User: A tryptophan sits on a strand at the binding site of this target, a PilZ domain-containing protein from Chloroflexota. The binder is a 92-residue minibinder.

Target: MIQSERREMPRRDIVYQISYECFNARGEKVDVGTARTVNISGRGALIEMSRGVDLDASLILWIQGPFHMVLVKGAVVHSRLANDGSFHVGVRLMDIIEGTWEIWERIAQTRLEEERP

Starting binder: SYLEILLRALEKLSKEYGATEEEYEELKAKIEEIVEKAPGGDLERILQEMLAYLPRIENKRAQKVMSKALTQFMEEVEERMLREGKLPRRSQ

The two are predicted to dock like this:
Amino acid sequence: MIQSERREMPRRDIVYQISYECFNARGEKVDVGTARTVNISGRGALIEMSRGVDLDASLILWIQGPFHMVLVKGAVVHSRLANDGSFHVGVRLMDIIEGTWEIWERIAQTRLEEERP
Amino acid sequence: SYLEILLRALEKLSKEYGATEEEYEELKAKIEEIVEKAPGGDLERILQEMLAYLPRIENKRAQKVMSKALTQFMEEVEERMLREGKLPRRSQ
């Protein structure tokens, strides 16, 4: 139990990759790109992006774990400019387009275990 | 081989979603390029490049086909690793 806390993180870097499409309030695609997760939990994700997003924008996200991917609709809940010039965008995951919430929860748990180098 | 798995998935999904021959051939060529350029056929590099390409596909049918092909590819790779005893078995 305590001795089996292998969850205290091998030193492997697991990079959760994201590809996104960003749509304005009129449903027009205004940006595409790649991003990385900062953290993932429950029905939320904090994403590091190179461009800012409007709070009324919608995102379509391909979020990739080791052997599974989900395609989800996300709502922007906050966005801030970080010191390195990237944007940290908080996203609530609204709808699964491809995959299931069970798959997402598995991805999120794996991400947490591997983020602690 | 990862190329064989990807191309088989692409062909199946192209037929299922009615992709044109031109759409299929364009996606096939991109997959071949990604796999060829991945150092040592590295799975993580293949996945990264496939993922980065997805939002740049302008044709929505082709995008859907590629997205589903990538999903099927990852599922088959995981299944093979489970059969080979390289991963813990997951519940269905």

How do they meet?

Reply: Binder helices 3 and 4 lie across that tryptophan, target W62, and reach the target loop carrying F67. All structures and binding effects here are computed predictions, not experimental findings. The starting binder is our first baseline.

User: Binder S67, in helix 4, hydrogen-bonds to target W62 and E98. Is predicted binding enhanced by S67K?

Reply: No, diminished. Lysine forms a salt bridge with target E98 and touches W62 and M69, but the pose shifts. Its length probably suits this spot poorly.

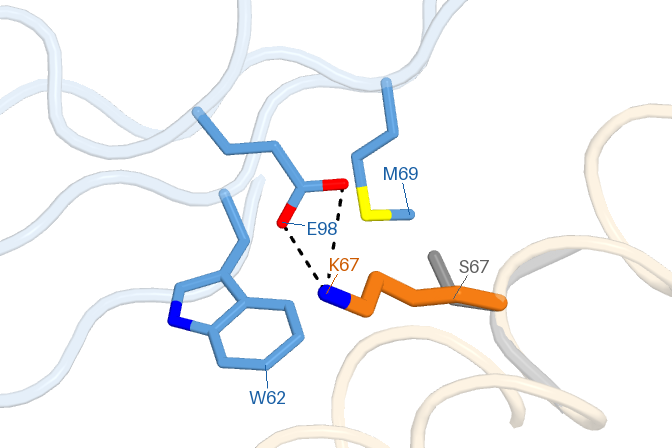
S67K beside target W62, M69 and E98, with the old side chain gray, the new orange and target residues blue. The close-ups each come from a single predicted structure, whose polar contacts are dashed; the discussion ignores those that don't recur across predictions.

User: Binder R56, in helix 3, touches target V32; binder M74, in helix 4, meets target Q64, F67, H68 and M69. Would R56L+M74E be expected to bind weaker or stronger?

Reply: Much weaker, the predictions suggest. No reliable pose emerges. Burying a charge at 74 may be costly, though either replacement could be responsible.

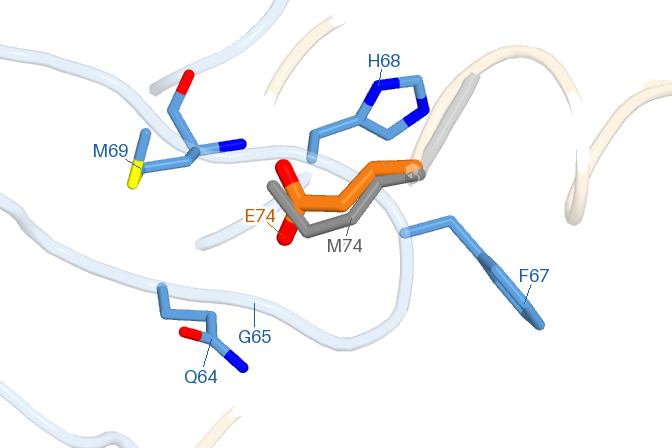
M74E overlaid on the earlier pose, near target Q64, F67 and M69.

User: Next to M74, binder E75 grazes target F67. Would M74L+E75P outcompete the baseline in the predictions?

Reply: Yes, plausibly, and it becomes the baseline. Leucine rests against target F67 and H68, proline brushes both, and binder S67 now also nestles against target W62. Leucine may fit the loop better, or proline may adjust the helix.

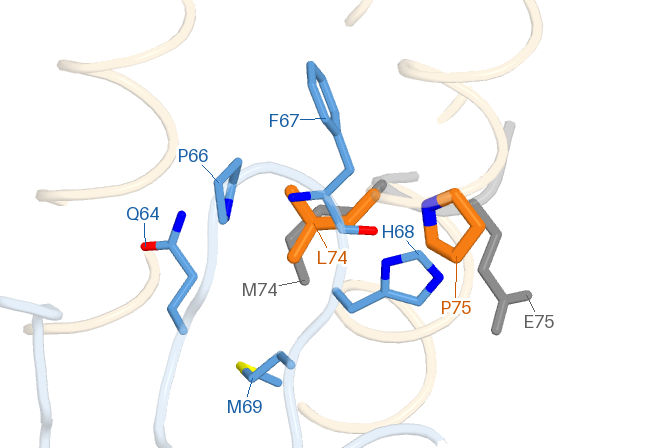
M74L+E75P beside target F67 and H68.

User: Binder L47, in helix 3, touches target Q64; binder E78, in helix 4, touches target F67. Does L47T+E78D hurt modelled binding?

Reply: Yes, badly. Both keep their partners, but binder M81 and L87 lose target F67. The shorter side chains may support that packing less well.

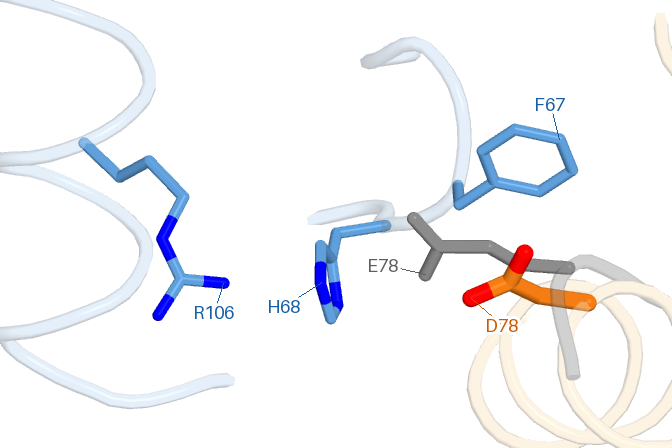
E78D near target F67, H68 and R106.

User: Binder L74 meets target F67 and H68, and binder loop residue R89 skims target E115. Does L74M+R89G enhance predicted binding?

Reply: No, it diminishes it. Methionine adds target Q64, while glycine has no lasting contact. The contacts offer no clear explanation.

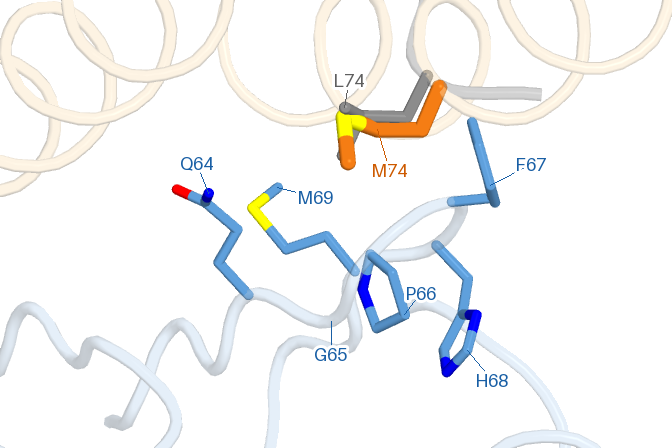
L74M beside target Q64, F67 and H68.

User: Would E78P, replacing the glutamate against target F67, be predicted to bind weaker or stronger?

Reply: Weaker, most likely. Proline makes no stable contact, the pose moves, and binder L74 and M81 lose target F67. A second proline here probably distorts helix 4.

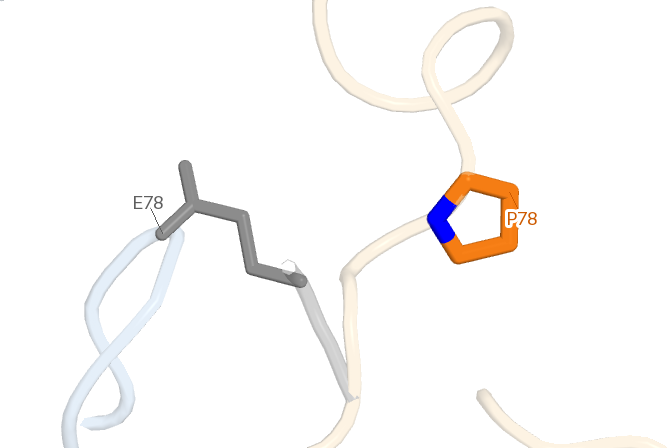
E78P, with the old binder overlaid on the new pose.

User: Binder L47 leans on target Q64. Would the L47I variant outcompete the baseline?

Reply: Plausibly not; they look evenly matched in the predictions. Isoleucine, similar in size and greasiness, keeps that contact, although binder L51 loses target Q17.

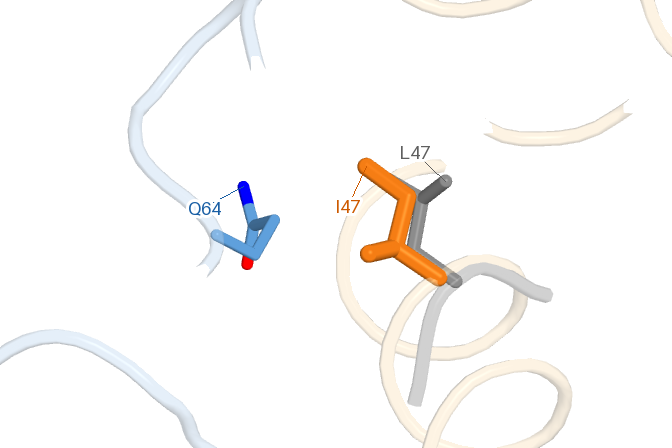
L47I beside target Q64.

User: Binder P55, in helix 3, sits against target S19, V32 and W62; binder S67 bonds to target W62 and E98. Does P55E+S67E hurt predicted binding?

Reply: Yes, severely, leaving no dependable pose. Two new acids near target E21 and E98 probably bring repulsion and crowding.

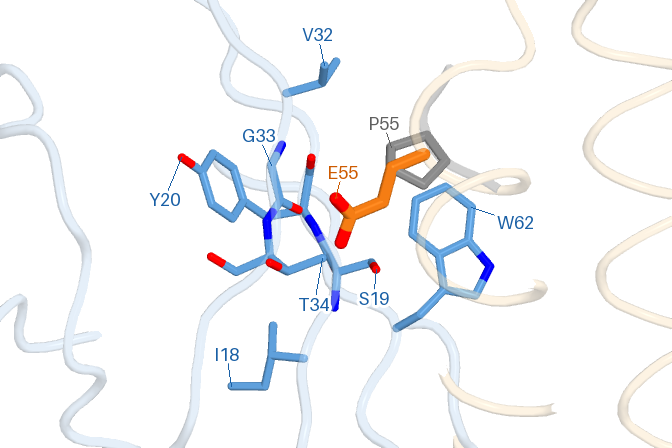
P55E overlaid on the earlier pose, near target S19, V32 and W62.

User: Binder Q63, in helix 4, hydrogen-bonds to target E21 and touches W62; binder L74 meets target F67 and H68. Is computed binding enhanced by Q63R+L74M?

Reply: No, greatly diminished. Arginine forms a salt bridge with target E21 but approaches the target's positive K29, while methionine adds target Q64 and M69. Repulsion, the loss of leucine, or both may be responsible.

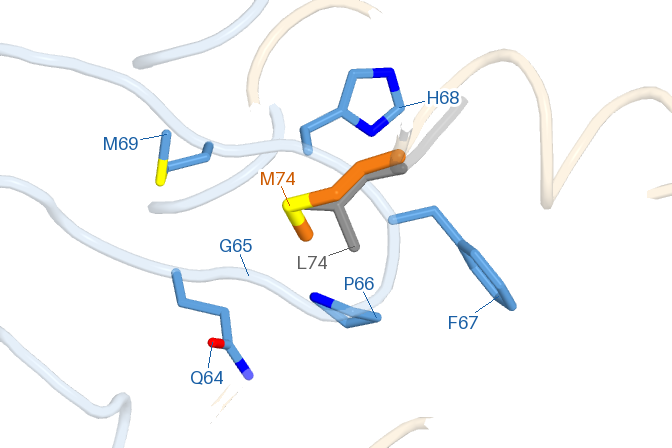
L74M among target Q64, F67, H68 and M69.

User: Binder T71, in helix 4, only brushes target M69 and E98. Would T71S be expected to bind weaker or stronger?

Reply: Probably neither; roughly equal. Serine keeps the same faint contacts, so threonine's methyl group seems dispensable.

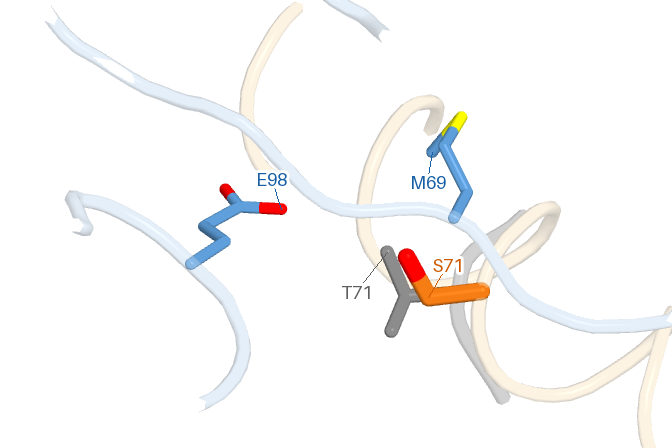
T71S near target M69 and E98.

User: Would L47M, replacing the leucine against target Q64, outcompete the baseline?

Reply: Yes, it is predicted to, and it becomes the baseline. Methionine keeps target Q64. Binder L51 trades packing on target S19 for W62, binder L74 gains target Q64, and binder V77 gains target F67. The flexible, unbranched chain may let both helices settle better.

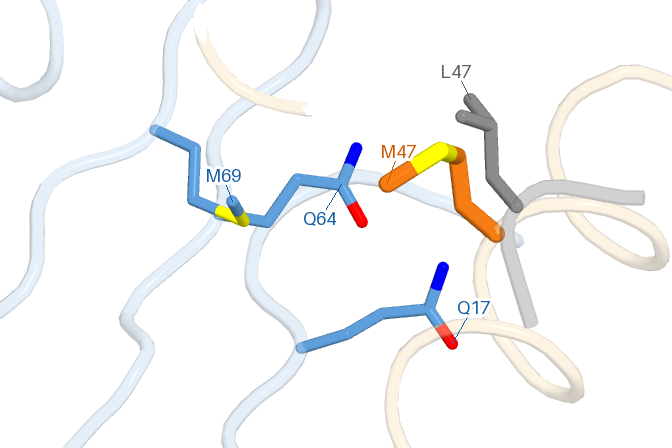
L47M near target Q17, Q64 and M69.

User: Binder L70, in helix 4, grazes target M69; binder L74 now meets target Q64, F67 and H68. Does L70F+L74M hurt modelled binding?

Reply: Yes, it does. Phenylalanine presses on target M69, but methionine keeps only target F67, which binder V77 loses. The added bulk may push the helix off the loop.

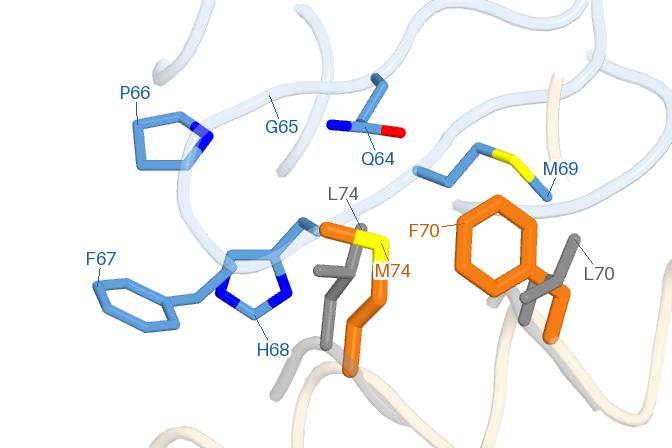
L70F+L74M near target F67 and M69.

User: Binder E44, in helix 3, touches target I14 and has a backbone hydrogen bond with Q17. Binder P55 contacts target S19, E21, V32 and W62. Is predicted binding enhanced by E44Y+P55M?

Reply: No, sharply diminished. Tyrosine merely rests on target Q17. Methionine keeps proline's partners, but binder L51 loses target W62 and Q64, and binder Q63 loses its bond to target E21. The larger residues may unseat their neighbors.

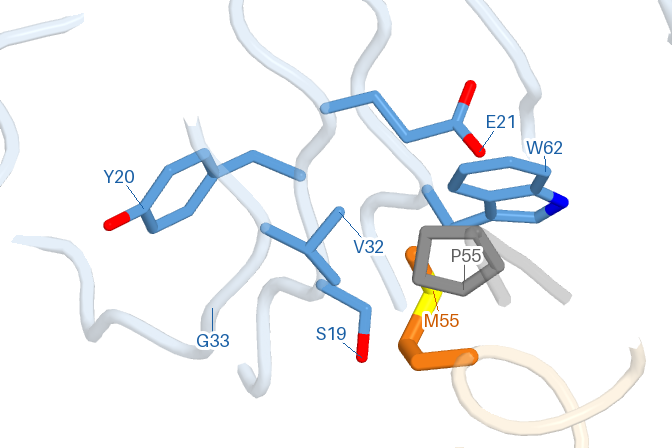
P55M among target S19, E21, V32 and W62.

User: Binder M47 touches target Q64. Binder L51, a turn along, contacts target Q17, W62 and Q64, with a backbone hydrogen bond to S19. Would M47H+L51I be predicted to bind weaker or stronger?

Reply: Far weaker, most likely. Histidine hydrogen-bonds to target Q64; isoleucine keeps the backbone bond but exchanges target Q17 and W62 for M69. Lost packing probably outweighs the new bond.

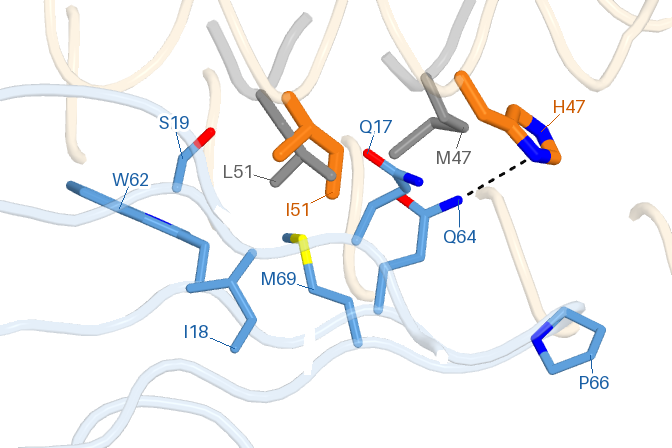
M47H+L51I near target Q17, S19, W62 and Q64.

User: Binder L74 and E78 both touch target F67. Would L74M+E78Y outcompete the baseline?

Reply: No, it is predicted to lose heavily. Tyrosine reaches target P66 and F67, but the pose shifts, methionine disengages, and binder V77, M81 and L87 lose target F67. The ring may displace that cluster.

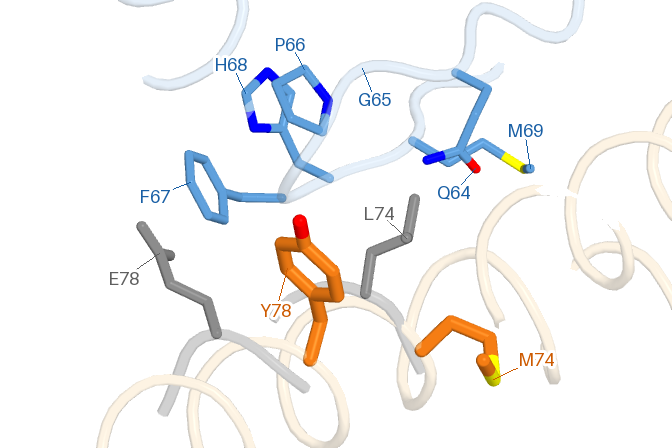
L74M+E78Y near target P66 and F67.

User: Binder Q48, in helix 3, skims target Q17; binder L74 lies against target Q64, F67 and H68. Does Q48T+L74F hurt computed binding?

Reply: Yes, greatly. Threonine grazes target Q64, phenylalanine swaps target H68 for M69, and binder V77 loses target F67. The ring may be too large, though threonine also suits helices less well.

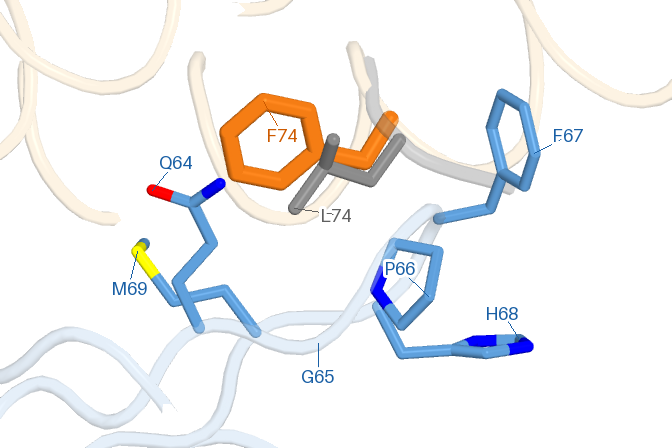
L74F beside target Q64, F67 and M69.

User: Binder E44 contacts target I14 and Q17, and binder loop residue L87 touches target F67. Is predicted binding enhanced by E44Q+L87Y?

Reply: No, essentially unaltered. Glutamine only brushes target V15 and Q17, while tyrosine keeps target F67. Both positions appear to allow some variation.

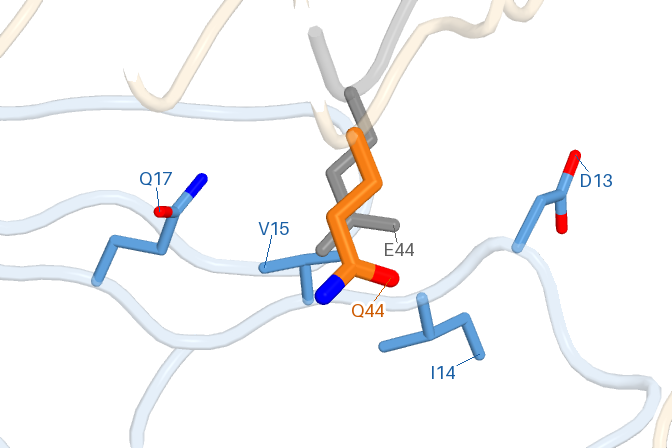
E44Q near target I14, V15 and Q17.

User: Binder K68, in helix 4, lies against target E98; binder loop residue S91 has no steady partner. Would K68R+S91Y be expected to bind weaker or stronger?

Reply: Probably neither. Arginine keeps target E98 and tyrosine scarcely reaches target R111, while binder L51 trades packing on target W62 for S19. A conserved charge and a glancing contact presumably change little.

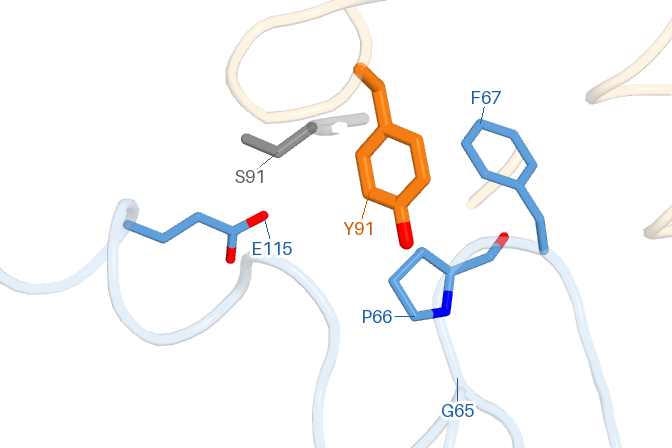
S91Y, with the old binder overlaid on the new pose, near target P66, F67 and E115.

User: Which design comes out best, and what does this target want?

Reply: The predictions favor the starting binder with L47M+M74L+E75P: SYLEILLRALEKLSKEYGATEEEYEELKAKIEEIVEKAPGGDLERIMQEMLAYLPRIENKRAQKVMSKALTQFLPEVEERMLREGKLPRRSQ

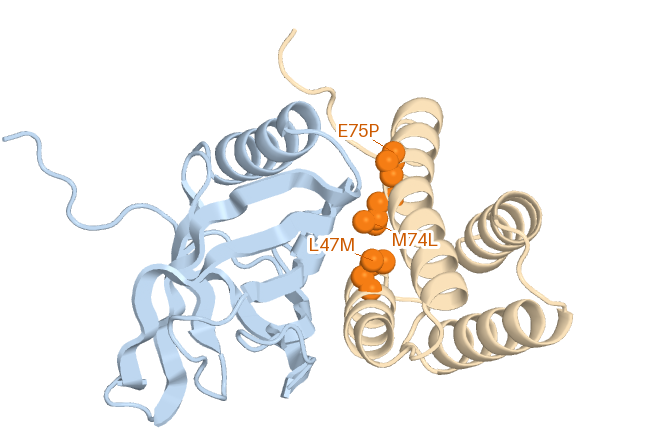
The final complex, target pale blue and binder pale orange, with side chains that differ from the start as orange spheres.

On the target's strands, they favor binder L51, L54 and a compact P55 around target W62, with neutral hydrogen bonders, binder Q63 and S67, facing target E21 and E98. Methionine is preferred at binder 47, against target Q64, and is the only gain traced to a single replacement.

Around target F67, they favor leucine at binder 74, supported by binder V77, E78, M81 and L87. Every variant that gives up that leucine fares worse, though each carries a second replacement, and the benefit of L74 is never separated from that of P75. Binder positions 68, 71, 87 and 91 tolerate the replacements tried.

The predictions disfavor lysine at binder 67 and proline at 78. Paired replacements also caution against acids at binder 55, 67 or 74 and extra bulk at 55, 70, 74 or 78. A new salt bridge or hydrogen bond does not ensure better predicted binding; preserving the packing around target W62 and F67 appears to matter more.